The target, a predicted transcriptional regulator from Eggerthellaceae: MDIRKALGLRIKELREERDLPQRAFAEASGLDRSYLAAIENGQINVGIKTVERIAAGFGISVEQLFKGI

The starting design, a 76-residue minibinder: DNLPSKLEVIRAAERFKELLHAEDFAAAAGVLVKHSKALAMVEDKLFDELANDPNLSPRAKEVAEGFKKMFFTPDQ

Computed backbone of the complex, before any changes:
Amino acid sequence: MDIRKALGLRIKELREERDLPQRAFAEASGLDRSYLAAIENGQINVGIKTVERIAAGFGISVEQLFKGI
Amino acid sequence: DNLPSKLEVIRAAERFKELLHAEDFAAAAGVLVKHSKALAMVEDKLFDELANDPNLSPRAKEVAEGFKKMFFTPDQ
């Protein structure tokens, strides 16, 4: 399984569980909305800083972000 | 300075490998991100060793390769 696509799907699932629109979560995480969209669709590599920022945006650890991968 | 100690490099690499063998990929990601500078210092040796480890499952090898591509590829 492509880990980029798996991580993107995980991020989308976490966001949707919280009823967060993509734009709202991008703003809360300090990310551009189109960049977040590309991440969720597994279209780009997610660097370490961005992974930490997304995890912090959800209030979870990096380990928790990667749960089930 | 900002450079990881030799001890941190050894311990982080050992822990990352242990977690891949245990197939605890979430914890492995946590170690990798927490100790990314340390693991970057031994990146090639570490990931080559993992790719050639006869006792590492095919799934764990796939995940390790994915982590290398995601976190250590300069195409971002």
């Amino acid at each position: 399984m492509d880990i980029r696509k798996a991580l993107g799907l995980r991020i989308k699932e976490l966001r949707e569980e919280r009823d967060l629109p993509q734009r709202a979560f991008a703003e809360a995480s300090g990310l551009d909305r189109s960049y977040l969209a590309a991440i969720e669709n597994g279209q780009i590599n997610v660097g370490i800083k961005t992974v930490e920022r997304i995890a912090a945006g959800f209030g979870i650890s990096v380990e928790q972000l990667f749960k089930g991968i | 300075d900002n450079l990881p100690s030799k001890l941190e490099v050894i311990r982080a690499a050992e822990r990352f490998k242990e977690l891949l063998h245990a197939e605890d990929f979430a914890a492995a990601a946590g170690v990798l991100v927490k100790h990314s500078k340390a693991l970057a210092m031994v990146e090639d040796k570490l990931f080559d060793e993992l790719a050639n480890d006869p006792n590492l499952s095919p799934r764990a090898k796939e995940v390790a390769e994915g982590f290398k591509k995601m976190f250590f590829t300069p195409d971002q």

The site centred on a hydrophobic patch formed by target I3, I48, V51, V62 and F66, bordered by the acidic E52 and E63 and a loop running from N45 to G47. The binder met it with its second and third helices and its C-terminal tail. All structures and binding effects described here were computed, not measured, and may be mistaken.

The first round made two binder substitutions, V33→R + F71→V. V33, in helix 2, lay against target E52 and V62, and F71, in helix 3, against target G47, I48, V51 and F66. The pair ranked worse than the start and was dropped. R33 kept the valine's partners, but V71 held no lasting contact and the binder shifted. Losing the aromatic ring may have mattered, though the two effects could not be separated.

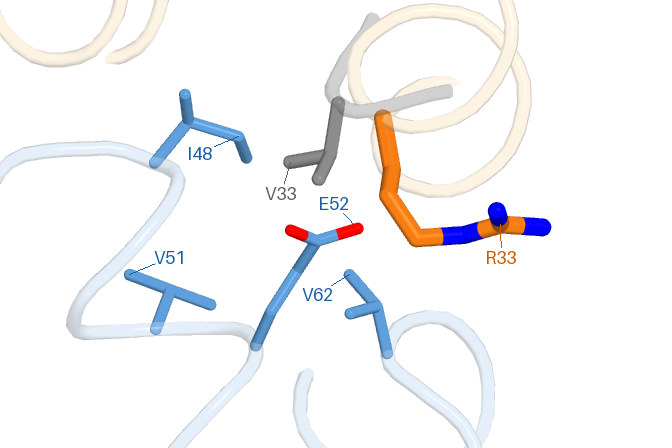
V33→R near target I48, V51, E52 and V62, with the old side chain gray, the new one orange and target residues blue. These views use one predicted model apiece and draw its polar contacts as dashes; the text goes by what most predictions agree on, which may be fewer bonds.

Next came G66→R, at a helix 3 glycine that grazed target I3. The predicted effect was negative, so glycine stayed. The arginine packed against I3, but binder K69 lost its backbone hydrogen bond to target N45, and binder M70 left target R4. Accommodating the long side chain probably disturbed its neighbours.

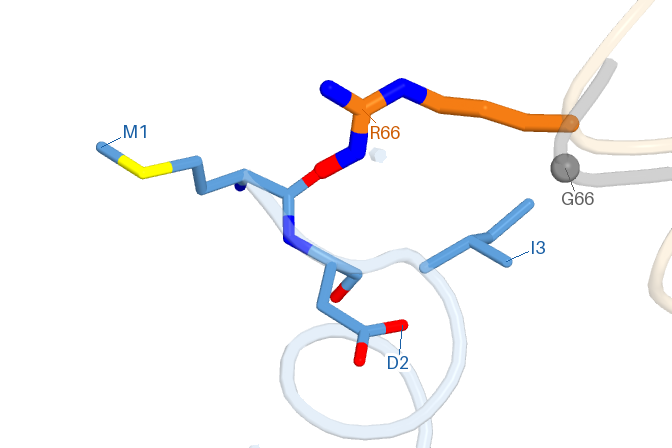
G66→R beside target M1, D2 and I3.

Round three tried A27→N in helix 2, where alanine only brushed target E63. The ranking hardly moved, and the substitution was not kept. Asparagine touched E63 just as lightly, suggesting a peripheral position.

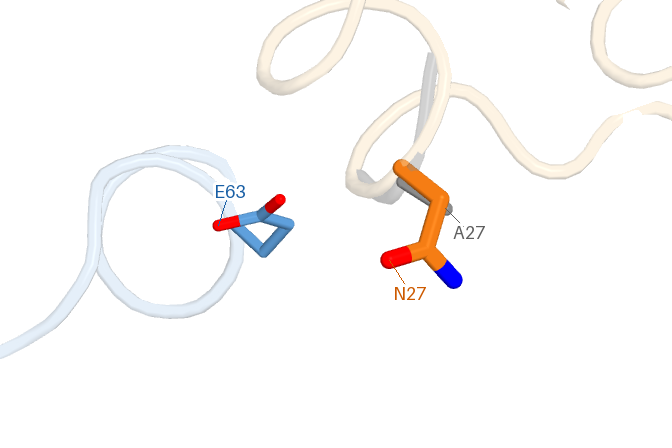
A27→N beside target E63.

A29→R + F71→R replaced two residues that both rested on target F66, with F71 also reaching G47, I48 and V51. The variant ranked far worse than the start and was discarded. It could not be placed reliably on the target, plausibly because charged side chains are costly to bury in a hydrophobic patch. Either arginine, or both, could have been responsible.

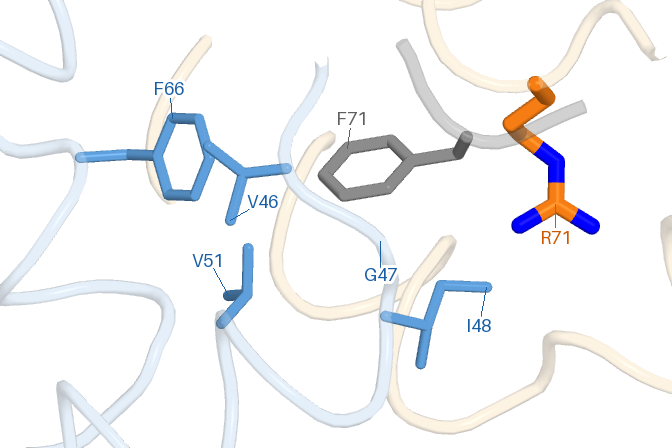
F71→R laid onto the earlier design's pose, with target V46, G47, I48, V51 and F66.

In round five, Q76→M changed the binder's terminal residue, which leaned on target N45 and hydrogen-bonded to its backbone. The predicted effect was neutral, leaving the start as the running best. Methionine found no stable partner, so the glutamine's contacts seemed to be worth little, as is common at a flexible chain end.

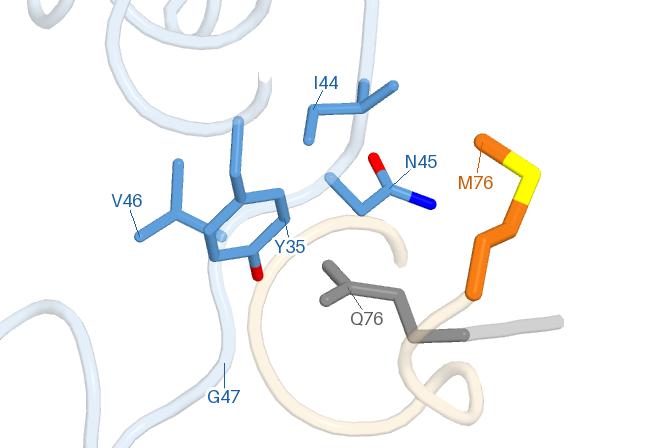
Q76→M near target Y35, I44, N45, V46 and G47.

E43→V altered a helix 2 residue with no persistent target contact. It ranked level with the running best and was not adopted. Valine likewise stayed clear of the target.

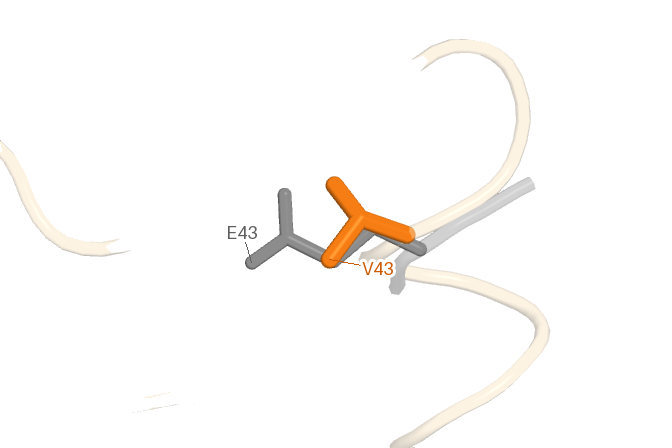
E43→V, with no target residue close enough to draw.

Round seven made A29→V alone, at the helix 2 alanine facing target F66. This underperformed in silico and was set aside. Valine still packed against F66, and binder R59 gained a hydrogen bond to the backbone of target I69. With no contact lost, a likely explanation was that a branched side chain suited this space, or the helix, less well than alanine.

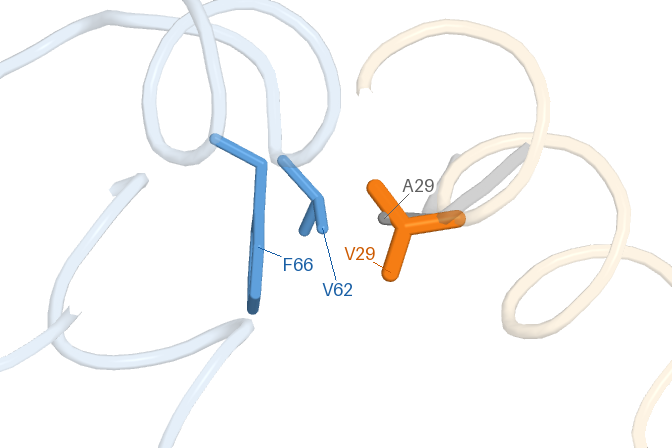
A29→V beside target V62 and F66.

V31→H changed another helix 2 position lacking any regular contact with the target. It ranked better and became the running best. Histidine did not engage the target either. The hydrogen bond from binder R59 to the backbone of target I69 appeared again, but it had also accompanied A27→N and A29→V without improvement, so the contacts did not explain the gain.

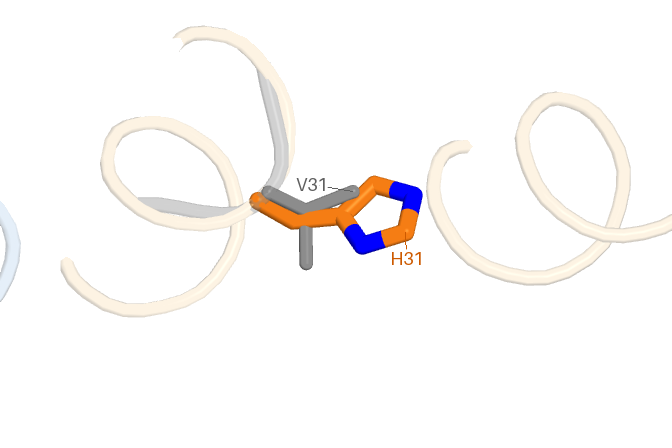
V31→H, with no target residue near enough to show.

Round nine combined K69→I + F71→Y in helix 3. In the running best, K69 skimmed target N45, while F71 sat against target I48, V51 and F66. The pair outperformed that design in silico, and both substitutions were carried forward. The new isoleucine packed against N45, whereas the tyrosine only grazed I48. Binder M70 left target I3, R4 and L7 and gained V51, and binder T73 settled onto target N45 and V46. A closer fit along the target loop may have been the benefit, but neither substitution could be credited alone.

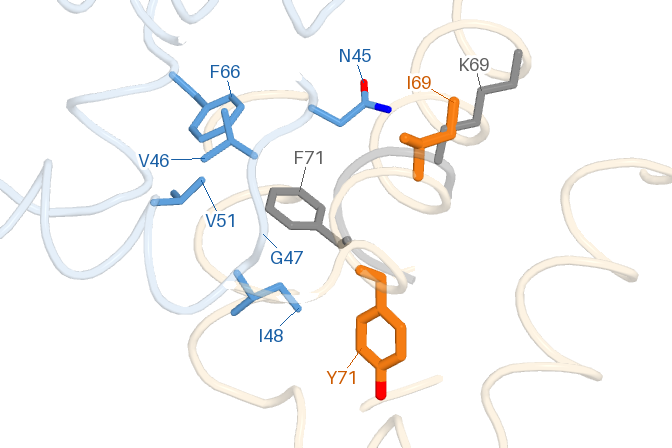
K69→I + F71→Y with target N45, V46, G47, I48, V51 and F66.

A26→E + V33→A followed in helix 2, where A26 contacted target E63 and F66, and V33 contacted target I48, E52 and V62. The predicted effect was strongly negative, and the pair was rejected. No dependable binding pose emerged. A glutamate beside E63 would invite repulsion, and alanine at 33 would remove hydrophobic packing; either might have undone the fit.

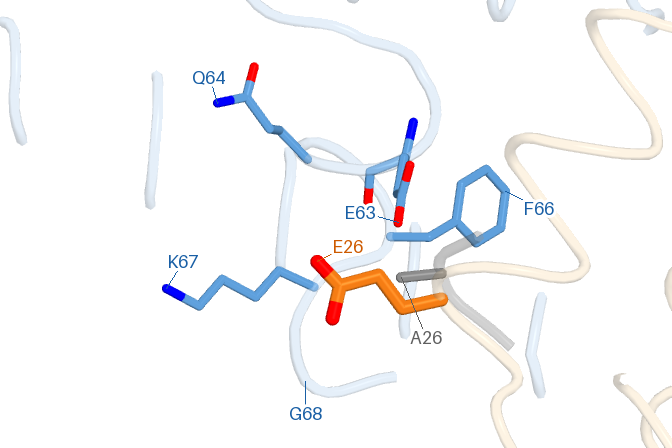
A26→E near target E63, Q64, F66, K67 and G68.

Round eleven made M70→W + D75→T. By then, M70 in helix 3 lay on target I48, V51 and F66. D75, in the tail, rested against target G47 and K49 and hydrogen-bonded to the backbone of K49 and T50 and to the T50 side chain. The variant ranked far worse and was dropped. Tryptophan kept the methionine's partners, but threonine lost hold of the target. Aspartate is well suited to the exposed backbone NH groups at the start of a helix, where K49 and T50 sat, so its removal was a plausible cause. Crowding by tryptophan could also have contributed.

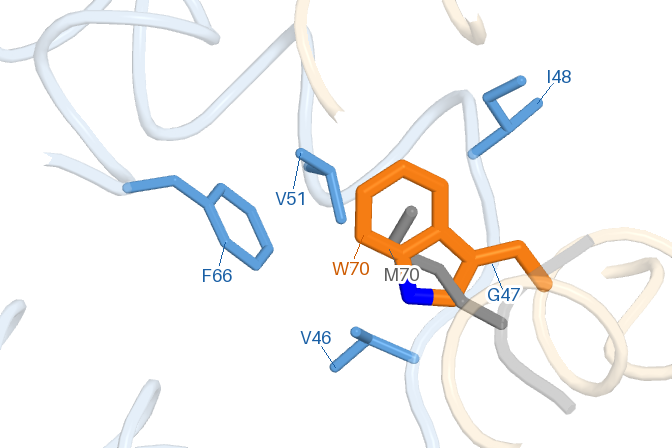
M70→W with target V46, G47, I48, V51 and F66.

V63→K replaced a helix 3 valine that packed against target I3. The ranking was essentially unchanged, and valine stayed. Lysine only brushed target M1 and I69, and binder F25 lost its contact with that same I69. These outlying contacts apparently counted for little.

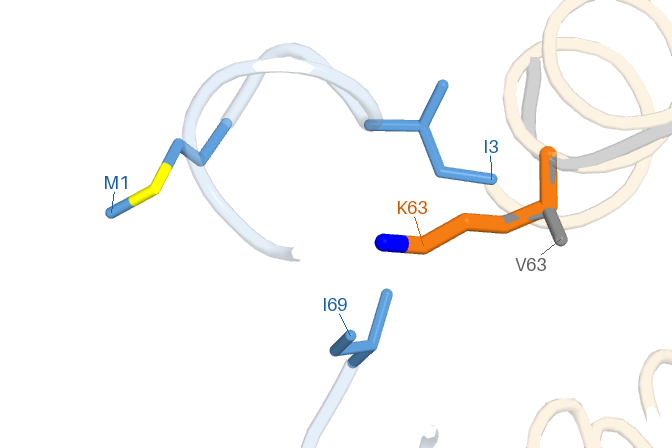
V63→K near target M1, I3 and I69.

Round thirteen tried E43→A, at the helix 2 glutamate that still lay away from the target. The predicted effect was positive, and alanine joined the running best. It made no lasting target contact, and binder F25 came off target I69, so the interface offered no explanation. Since valine had been neutral here, albeit in an earlier design, removing the charge seemed insufficient. Alanine's stronger preference for helices may have made the difference.

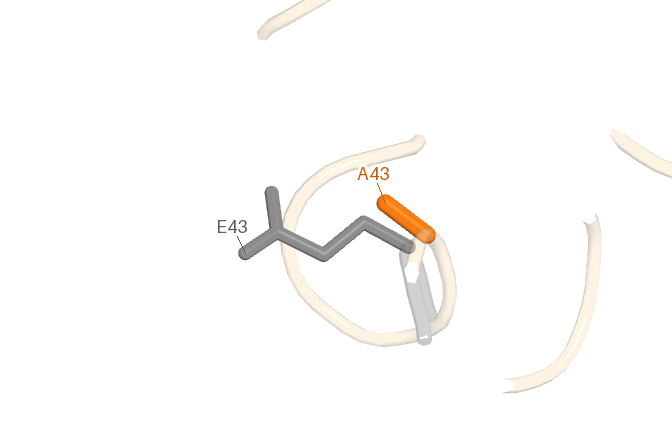
E43→A, with no target residue within drawing range.

F67→A cut back a helix 3 ring that lay against target F66. This ranked worse than the running best, which kept its phenylalanine. Alanine no longer reached the target, and binder M70 also lost F66. The ring probably both covered the patch and helped position its neighbour.

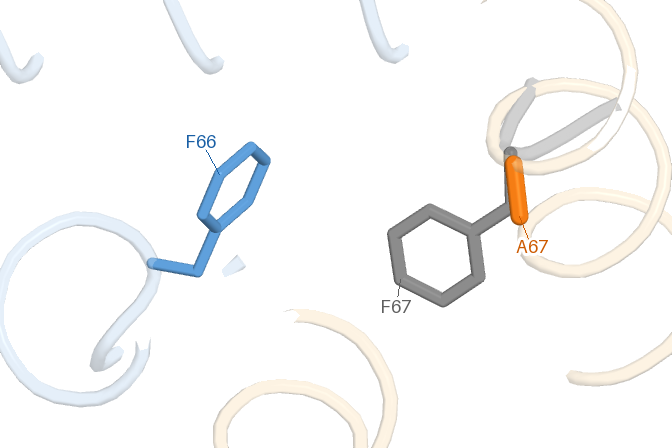
F67→A beside target F66.

In round fifteen, S36→I enlarged a helix 2 residue that lightly touched target I48. The substitution was expected to hurt binding and was not retained. Isoleucine did pack against I48, a reminder that added contact need not improve a design. Its branched bulk may have fitted awkwardly at this edge.

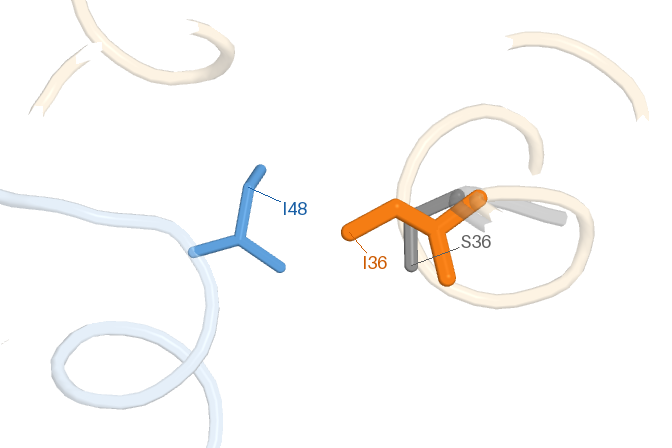
S36→I beside target I48.

V63→K then recurred, now in the design carrying A43, where the valine still lay on target I3. Again the predicted effect was neutral, and the running best stood. Lysine merely grazed target I69, supporting the inference that this position was tolerant.

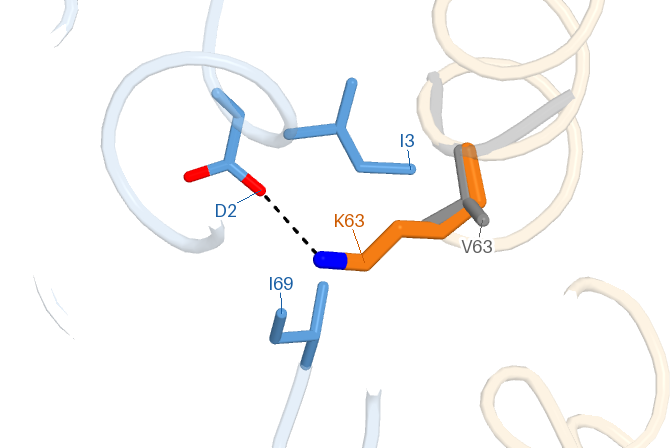
V63→K near target D2, I3 and I69.

Round seventeen paired G30→L + S36→V in helix 2. G30 had only slight contact with target V62 and E63, as did S36 with target I48. The variant underperformed by a wide margin in silico and was discarded. Leucine packed against E63 and valine against I48. Extra bulk may have hindered the helix's close approach, in keeping with S36→I, though each substitution's share remained unknown.

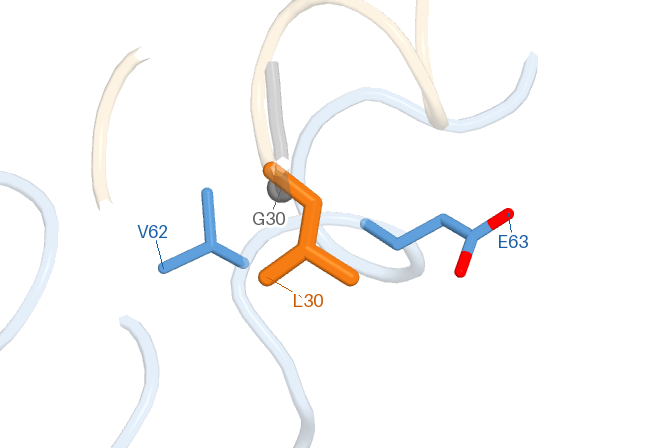
G30→L beside target V62 and E63.

The best design overall carried V31→H + E43→A + K69→I + F71→Y. It ranked far better than the start, and its interface was predicted with confidence.

Its sequence: DNLPSKLEVIRAAERFKELLHAEDFAAAAGHLVKHSKALAMVADKLFDELANDPNLSPRAKEVAEGFKIMYFTPDQ

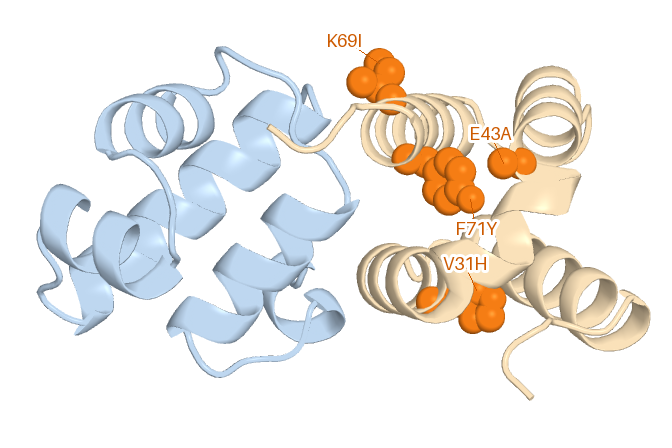
The final complex, with the target pale blue, the binder pale orange and side chains that differ from the start as orange spheres.

Taken together, the predictions favored a binder that covered the target's I48, V51, V62 and F66 patch with small residues from one helix and larger hydrophobic ones from the other. On binder helix 2, that meant keeping A26, A29, G30 and S36 small, with a modest hydrophobic side chain at V33. Single substitutions supported this at 29 and 36, while the rest came from pairs. On helix 3, they favored an aromatic F67 against target F66 and, on paired evidence, methionine at 70 with isoleucine at 69 and tyrosine at 71. In the tail, paired evidence also favored D75 hydrogen-bonding to target K49 and T50. Away from the interface, binder H31 and A43 were expected to help, while positions 27, 63 and 76 tolerated what was tried. The predictions argued against placing charges on the hydrophobic patch or an acid beside target E63, stripping out the aromatic rings, and adding bulk where helix 2 lay close to the target.